# Lecture notes: a nanobody against a DUF305 domain-containing protein from Burkholderiales

The target is a DUF305 domain-containing protein from Burkholderiales.

Target sequence: MPPAMMSKDSQNMKMDQHSTAMHKSMMSGMDDMKKLPMSGDVDRDFAVMMRAHHQQGVNMAETQLLHGKSAEMKAMAKNIIKAQKKEIAKFDQWLAKQSTR

Starting nanobody sequence: QVQLVESGGGLVQAGGSLRLSCAASGSISHDYVVGWYRQAPGKQRELVAAILSSGSINYADSVKGRFTISRDNAKNTVYLQMNSLKPGDTAVYYCNLIRPSGDDVPDYWGQGTQVTVSS

Every structure and every outcome in these notes was computed; nothing was measured.

1. The first mutant carried S54D and P100T, made in the parent, here the starting design. Binder Ser54, in CDR2, sat only loosely near target Gln55, Asn59 and Glu62; binder Pro100, in CDR3, packed against target Ile81. Introduced into the binder, the pair gave a predicted affinity that was conserved, so the parent stayed. Asp54 now hydrogen-bonded to target Asn59, and Thr100 hydrogen-bonded to target Lys85 while still packing on Ile81. Elsewhere, binder Leu52 lost its packing on Glu62 and binder Ile98 its packing on Leu66, so gains and losses may have offset each other.

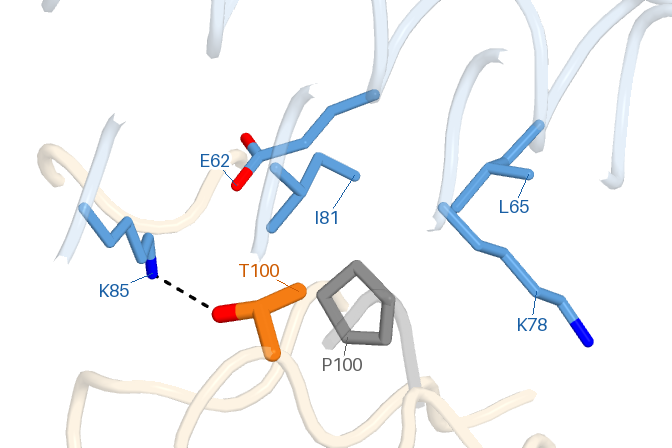
P100T in close-up, with the old side chain in gray, the new one in orange and target residues Glu62, Leu65, Lys78, Ile81 and Lys85 in blue. Each close-up shows one of several predicted models, with close polar atoms joined by dashes; only those that persist from model to model count as bonds in the text.

2. The next mutant carried P100W and V105W, both in CDR3. In the parent, binder Pro100 packed on target Ile81, and binder Val105 came only marginally near target Lys78. The double mutant was predicted to lose affinity for the target, and neither edit was kept. The model gave no dependable placement for the new side chains, so there are no contacts to read. Two large aromatic rings may simply have been too bulky for this part of the interface.

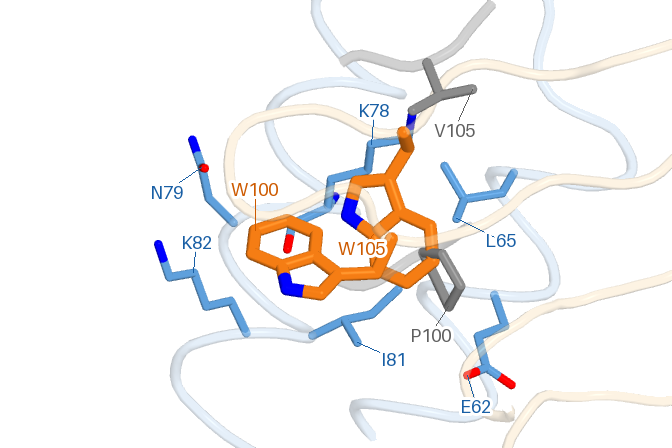
P100W and V105W laid onto the earlier design's pose, with target residues Glu62, Leu65, Lys78, Asn79, Ile81 and Lys82.

3. This mutant carried V34A in CDR1 and G102A in CDR3. Binder Val34 made only slight contact with target Leu66, and binder Gly102 had no lasting contact with the target. Introduced into this binder, the pair was predicted to be a neutral change for binding, and the parent stayed. Ala34 remained at the margin of Leu66, and Ala102 came just within reach of target Lys78. Both edits were small and lay at the edge of the contact area, which plausibly explains the result.

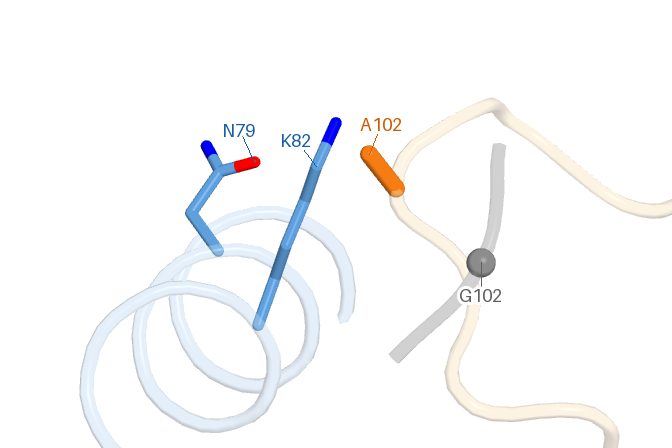
G102A, with the old binder laid onto the new pose, near target residues Asn79 and Lys82.

4. Three edits came together here: D31M in CDR1, and P100Q and D104E in CDR3. Binder Asp31 lay at the fringe of target Lys85, binder Pro100 packed on target Ile81, and binder Asp104 was peripheral to target Lys78. The verdict for this variant was strongly destabilizing, as a prediction, and the parent stayed. No trustworthy pose was available for the new residues. D31M removed a negative charge near a lysine, which may have contributed, but the three effects cannot be separated.

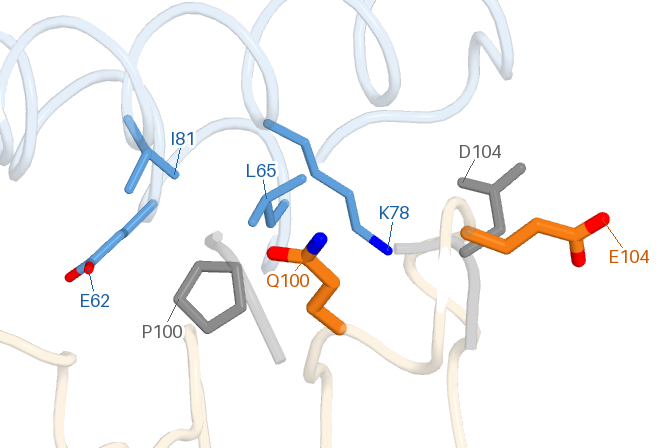
P100Q and D104E laid onto the earlier design's pose, with target residues Glu62, Leu65, Lys78 and Ile81.

5. P100T returned, this time with D107S, also in CDR3. Binder Pro100 packed on target Ile81; binder Asp107 had no steady contact with the target. When the pair was modeled, the complex was stabilized, and both edits were carried into a new parent. Thr100 packed on target Glu62 and Ile81 and hydrogen-bonded to Lys85. Binder Ser54 gained a hydrogen bond to target Asn59, and binder Asp103 a salt bridge with target Lys86. Some packing by binder Ala50, Leu52 and Ile98 was lost. The new polar and charged contacts may have outweighed that loss, though the share of each edit is unknown.

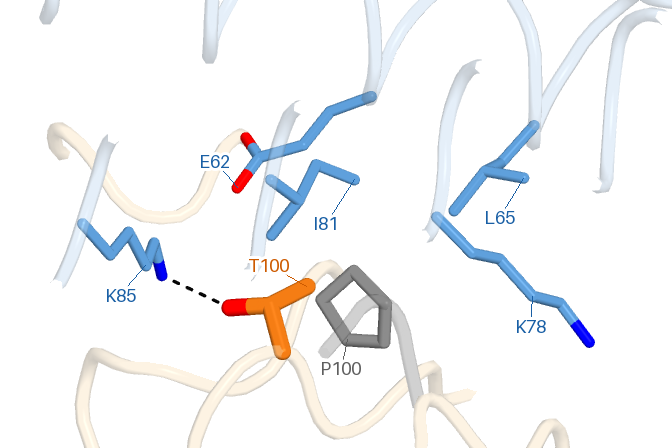
P100T in close-up, with target residues Glu62, Leu65, Lys78, Ile81 and Lys85.

6. This mutant carried S54D and N58Q in CDR2 and G102A in CDR3. Binder Ser54 hydrogen-bonded to target Asn59, binder Asn58 had no steady target contact, and binder Gly102 only grazed target Lys82. For this variant, the predicted strength of binding persisted, and the parent was unchanged. Asp54 kept the bond to Asn59 and added packing on target Gln55, while Gln58 hydrogen-bonded to target Thr63. However, the salt bridge between binder Asp103 and target Lys86 was gone, which may have cancelled the gains.

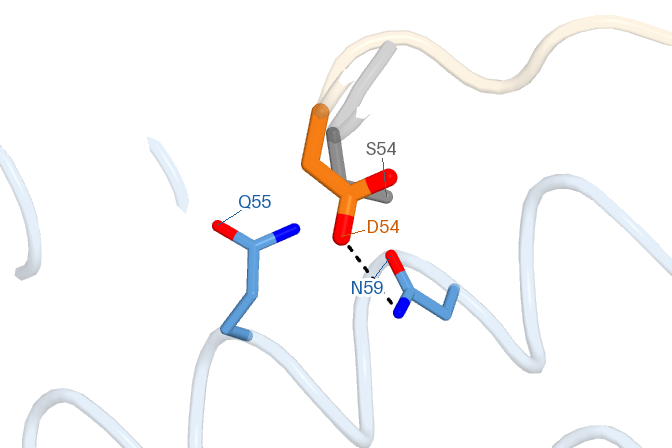
S54D in close-up, with target residues Gln55 and Asn59.

7. S53Y in CDR2 was paired with D104Q in CDR3. Binder Ser53 hydrogen-bonded to target Glu62 through both its backbone and its side chain, and its side chain also reached target Lys85. Binder Asp104 was marginal to target Lys82. Introduced into the binder, the pair gave a predicted affinity that was badly compromised, and neither edit was kept. The new side chains had no reliable placement. Tyrosine is far larger than serine and may not have fitted where Ser53 had been.

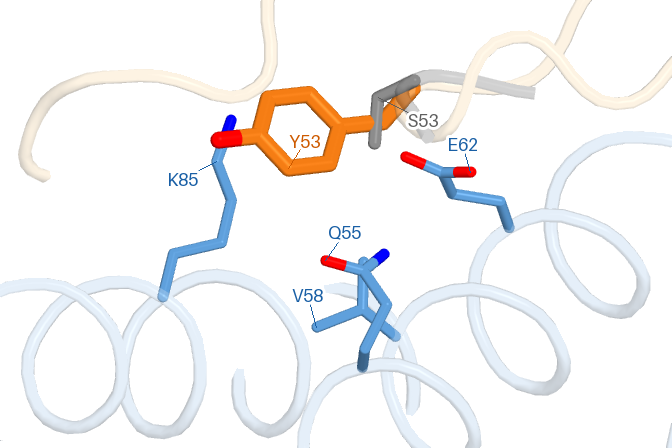
S53Y in close-up, with target residues Gln55, Val58, Glu62 and Lys85.

8. Three CDR3 edits came together: S101T, G102A and P106A. Binder Ser101 and Pro106 had no steady target contact, and binder Gly102 lay only at the edge of target Lys82. The triple mutant was predicted to gain affinity for the target, and all three edits entered the new parent. Ala102 now packed on target Lys85 and Lys86, while Thr101 came loosely near Ile81, Lys82 and Lys85. Binder Thr100 gained a hydrogen bond to target Glu62, and binder Val105 packed on Ile81. The extra packing may have helped, even though the Asp103 salt bridge and the Ser54 hydrogen bond were lost.

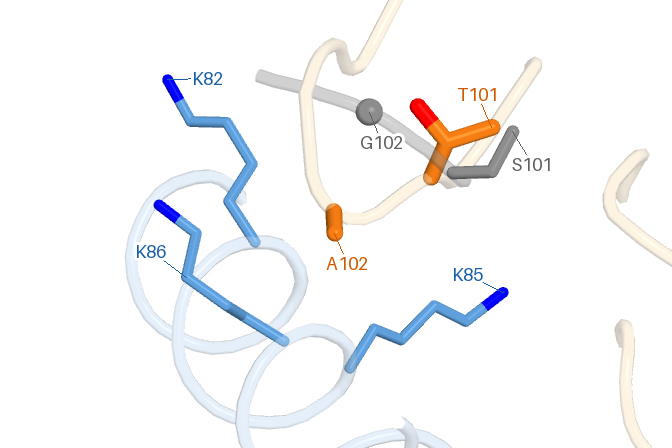
S101T and G102A, with the old binder laid onto the new pose, near target residues Lys82, Lys85 and Lys86.

9. S53D in CDR2 was joined by V105Y in CDR3. Binder Ser53 hydrogen-bonded to target Glu62 through backbone and side chain; binder Val105 packed on target Lys78, Ile81 and Lys82. Introduced into this binder, the pair was predicted to be a severe setback for binding, and the parent stayed. The pose was too uncertain to show new contacts. Asp53 would have put a negative charge beside the negative Glu62, a likely source of repulsion, but V105Y may have contributed too.

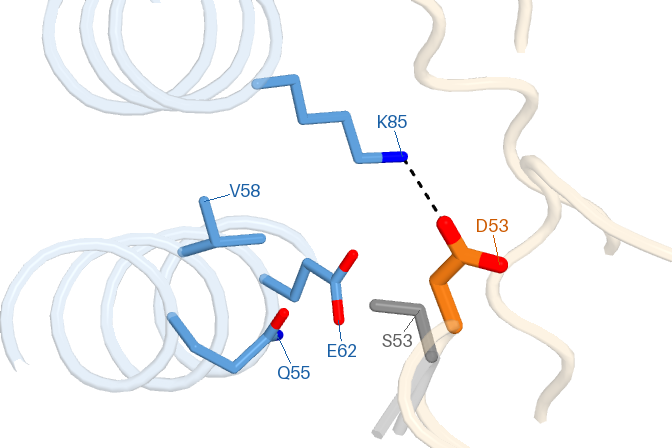
S53D in close-up, with target residues Gln55, Val58, Glu62 and Lys85.

10. I98L and D104T were both in CDR3. Binder Ile98 packed on target Leu65, and binder Asp104 sat at the margin of target Lys82. The verdict was destabilizing, again as a prediction, and neither edit was kept. Leu98 still packed on Leu65, Thr104 remained marginal to Lys82, and binder Ser54 and Thr100 even gained contacts with target Asn59 and Glu62. The contacts therefore do not explain the result.

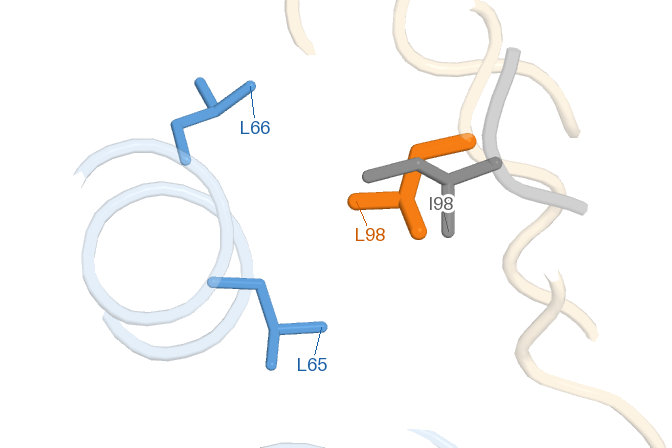
I98L in close-up, with target residues Leu65 and Leu66.

11. V34A in CDR1 was combined with N58Q in CDR2. Neither binder Val34 nor binder Asn58 had a steady contact with the target. When the pair was modeled, the complex was stabilized, and both edits went into the new parent. Gln58 hydrogen-bonded to target Thr63 and His67, while Ala34 still made no steady contact. Binder Ala50 regained packing on target Leu66, Ser54 its hydrogen bond to Asn59, and Thr100 its packing on Glu62. The longer polar side chain at 58 probably helped by reaching the target, though V34A was not tested apart from it.

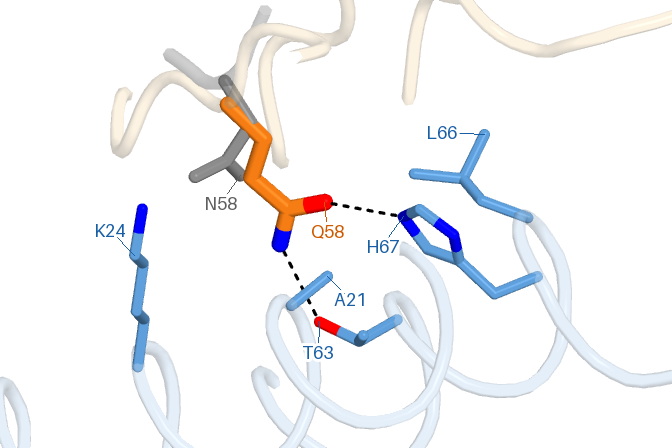
N58Q in close-up, with target residues Ala21, Lys24, Thr63, Leu66 and His67.

12. This mutant carried S54N in CDR2 and T100V in CDR3. Binder Ser54 hydrogen-bonded to target Asn59. Binder Thr100 hydrogen-bonded to target Glu62 and Lys85, made a backbone hydrogen bond to Lys85, and packed on Glu62 and Ile81. For this variant, the predicted strength of binding held steady, and the parent stayed. Val100 lost the hydrogen bonds but packed on Glu62, Ile81 and Lys85. Valine is close to threonine in size, so preserved packing may have made up for much of the lost polarity.

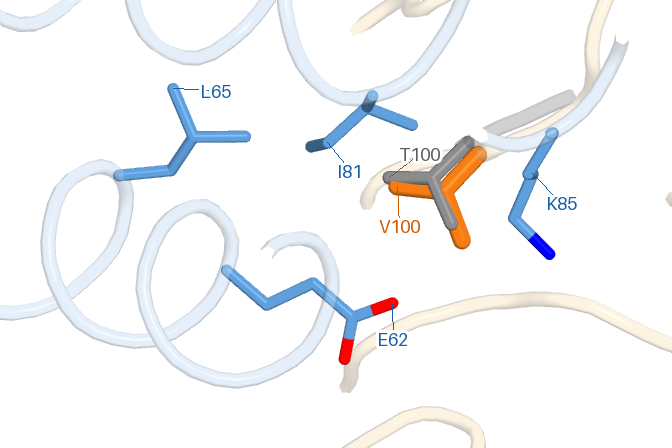
T100V in close-up, with target residues Glu62, Leu65, Ile81 and Lys85.

13. S54N came back, now with A102L in CDR3. Binder Ser54 hydrogen-bonded to target Asn59, and binder Ala102 packed on target Lys85 and Lys86. Introduced into the binder, the pair gave a predicted affinity that was compromised, so the parent was kept. Asn54 packed on Asn59, and Leu102 touched the same two lysines as before. Yet binder Ser53 lost its hydrogen bond to Lys85, and Thr100 its hydrogen bond to Glu62. The bulk of leucine may have disturbed these neighbors, but the pair does not prove it.

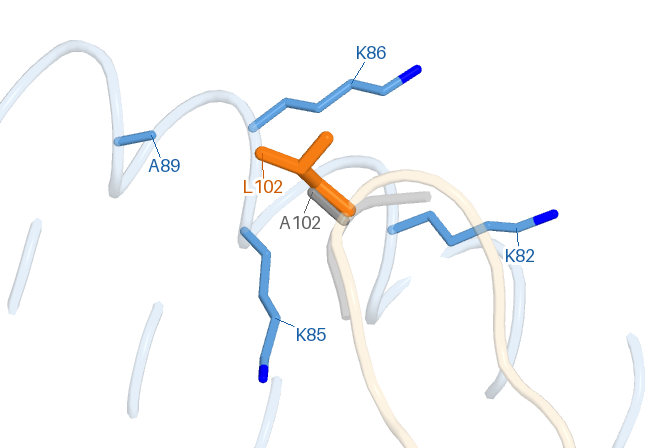
A102L in close-up, with target residues Lys82, Lys85, Lys86 and Ala89.

14. V33I in CDR1 was paired with T101I in CDR3. Binder Val33 packed on target Glu62 and Leu66; binder Thr101 lay loosely near target Ile81, Lys82 and Lys85. The double mutant was predicted to lose a great deal of affinity for the target, and the parent stayed. Ile33 kept its contacts, while Ile101 was marginal to Lys82 alone. Binder Thr100 lost its hydrogen bond to Glu62 and its packing on Ile81, perhaps because the added bulk shifted the loop.

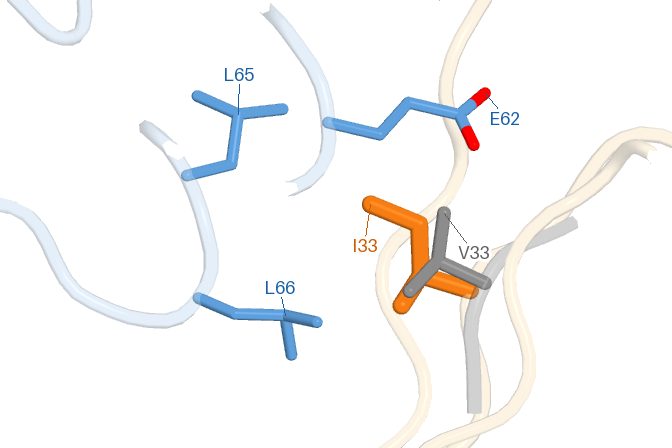
V33I in close-up, with target residues Glu62, Leu65 and Leu66.

15. Three edits were made: L52I in CDR2, and I98Y and D104L in CDR3. Binder Leu52 packed on target Asn59, binder Ile98 packed on target Leu65, and binder Asp104 was peripheral to target Lys82. Introduced into this binder, the set was predicted to be a setback for binding, and none was kept. Ile52 added packing on Glu62, and the Tyr98 side chain hydrogen-bonded to the backbone of Leu65. In exchange, binder Ser53 lost Lys85, Ser54 lost Asn59 and Leu47 lost Leu66, which may have cost more than was gained.

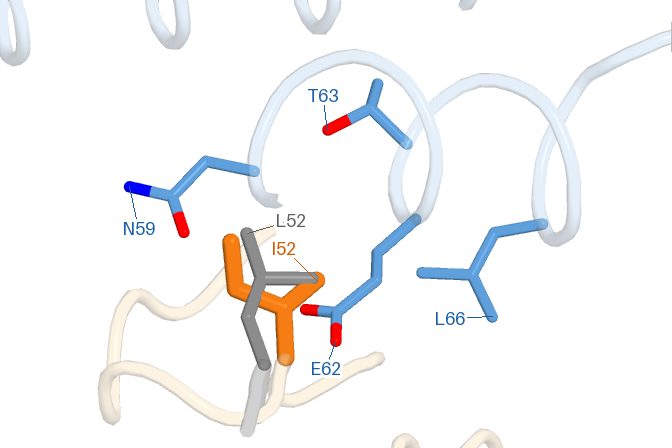
L52I in close-up, with target residues Asn59, Glu62, Thr63 and Leu66.

16. S53M in CDR2 was joined by V105L in CDR3. Binder Ser53 hydrogen-bonded to target Glu62 and Lys85, and binder Val105 packed on target Lys78, Ile81 and Lys82. The verdict was strongly destabilizing, as a prediction, and the parent stayed. No dependable new contacts could be read. Methionine is larger than serine and has no hydroxyl to replace the lost hydrogen bonds, which offers a likely partial reason.

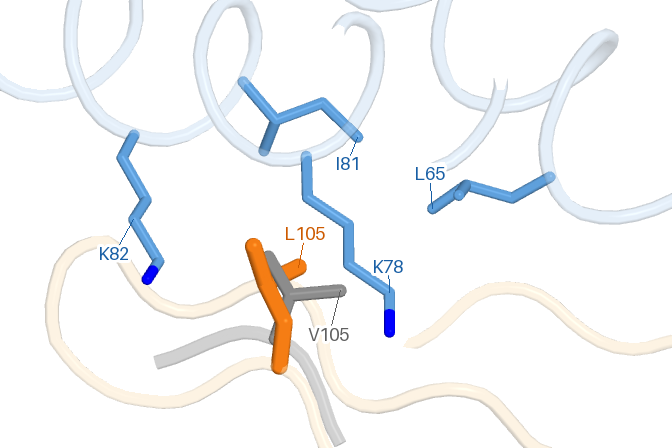
V105L in close-up, with target residues Leu65, Lys78, Ile81 and Lys82.

17. This mutant carried V33I in CDR1, L52Y in CDR2 and D103N in CDR3. Binder Val33 packed on target Glu62 and Leu66, binder Leu52 packed on target Asn59, and binder Asp103 was marginal to target Lys82. When the set was modeled, the complex was strongly destabilized, and no edit was kept. Ile33 and Tyr52 gained contacts, including a hydrogen bond from Tyr52 to Thr63. But binder Ser53, Ser54 and Gln58 lost hydrogen bonds to Lys85, Asn59 and Thr63 respectively. The larger side chains may have displaced this polar network.

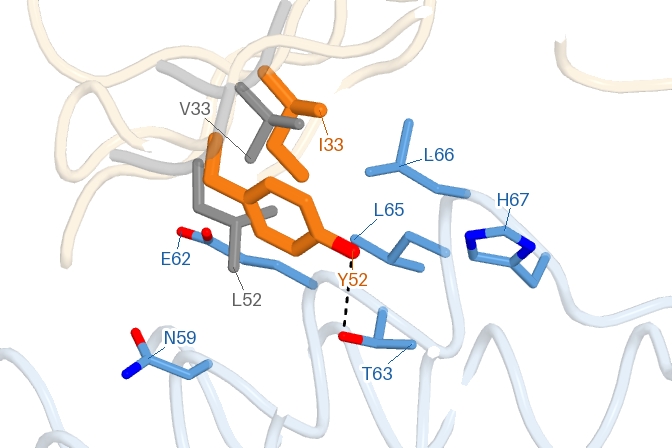
V33I and L52Y in close-up, with target residues Asn59, Glu62, Thr63, Leu65, Leu66 and His67.

The parent left standing was the mutant from paragraph 11. It carried V34A, N58Q, P100T, S101T, G102A, P106A and D107S, and was predicted to bind far better than the starting design, with moderate confidence in its interface.

Final nanobody sequence: QVQLVESGGGLVQAGGSLRLSCAASGSISHDYVAGWYRQAPGKQRELVAAILSSGSIQYADSVKGRFTISRDNAKNTVYLQMNSLKPGDTAVYYCNLIRTTADDVASYWGQGTQVTVSS

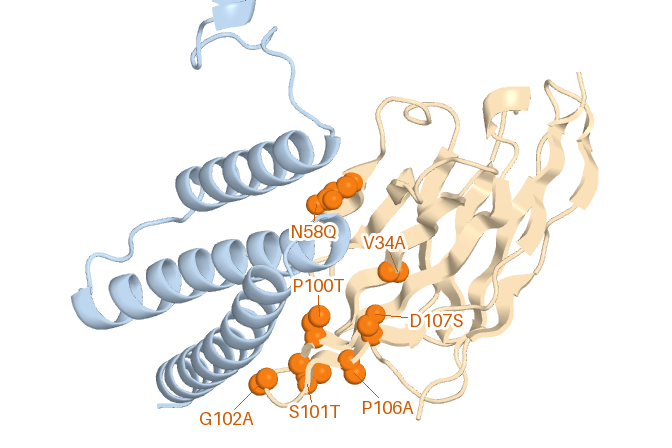
The whole final complex, with the target in pale blue, the binder in pale orange and the side chains that differ from the start as orange spheres.

What does this target want from a binder? The predictions favor a compact greasy center with small polar groups around it. At the center, binder Val33, Leu47, Ala50 and Ile98 packed around target Leu65 and Leu66, with Leu52 beside Asn59. Every set of edits that changed Val33, Leu52 or Ile98 was predicted to weaken binding, even where contacts were kept or added, so these residues are best left alone.

Around that center, position 53 favors serine, which met target Glu62 and Lys85; tyrosine, aspartate and methionine all appeared in strongly weakened mutants, each alongside a second edit. Position 54 was more tolerant: serine, aspartate and asparagine can all face Asn59. Position 58 seems to favor glutamine, long enough to reach Thr63 and His67, although its benefit appeared only together with V34A.

In CDR3, position 100 favors a compact side chain such as threonine or valine against Ile81 and Lys85; the sets containing tryptophan or glutamine there fared worse. Alanine suits position 102, beside Lys85 and Lys86, while leucine looks too large. Valine is the safest choice at 105, since larger replacements appeared only in weakened mutants.

The target's lysines also make it sensible to keep the binder's acidic residues at 31, 103 and 104. Asp31 formed a salt bridge with Lys85 in the final model, and sets that changed any of the three were predicted to bind less well, though no such edit was tested alone. The main things to avoid are added bulk in the center and negative charge beside Glu62.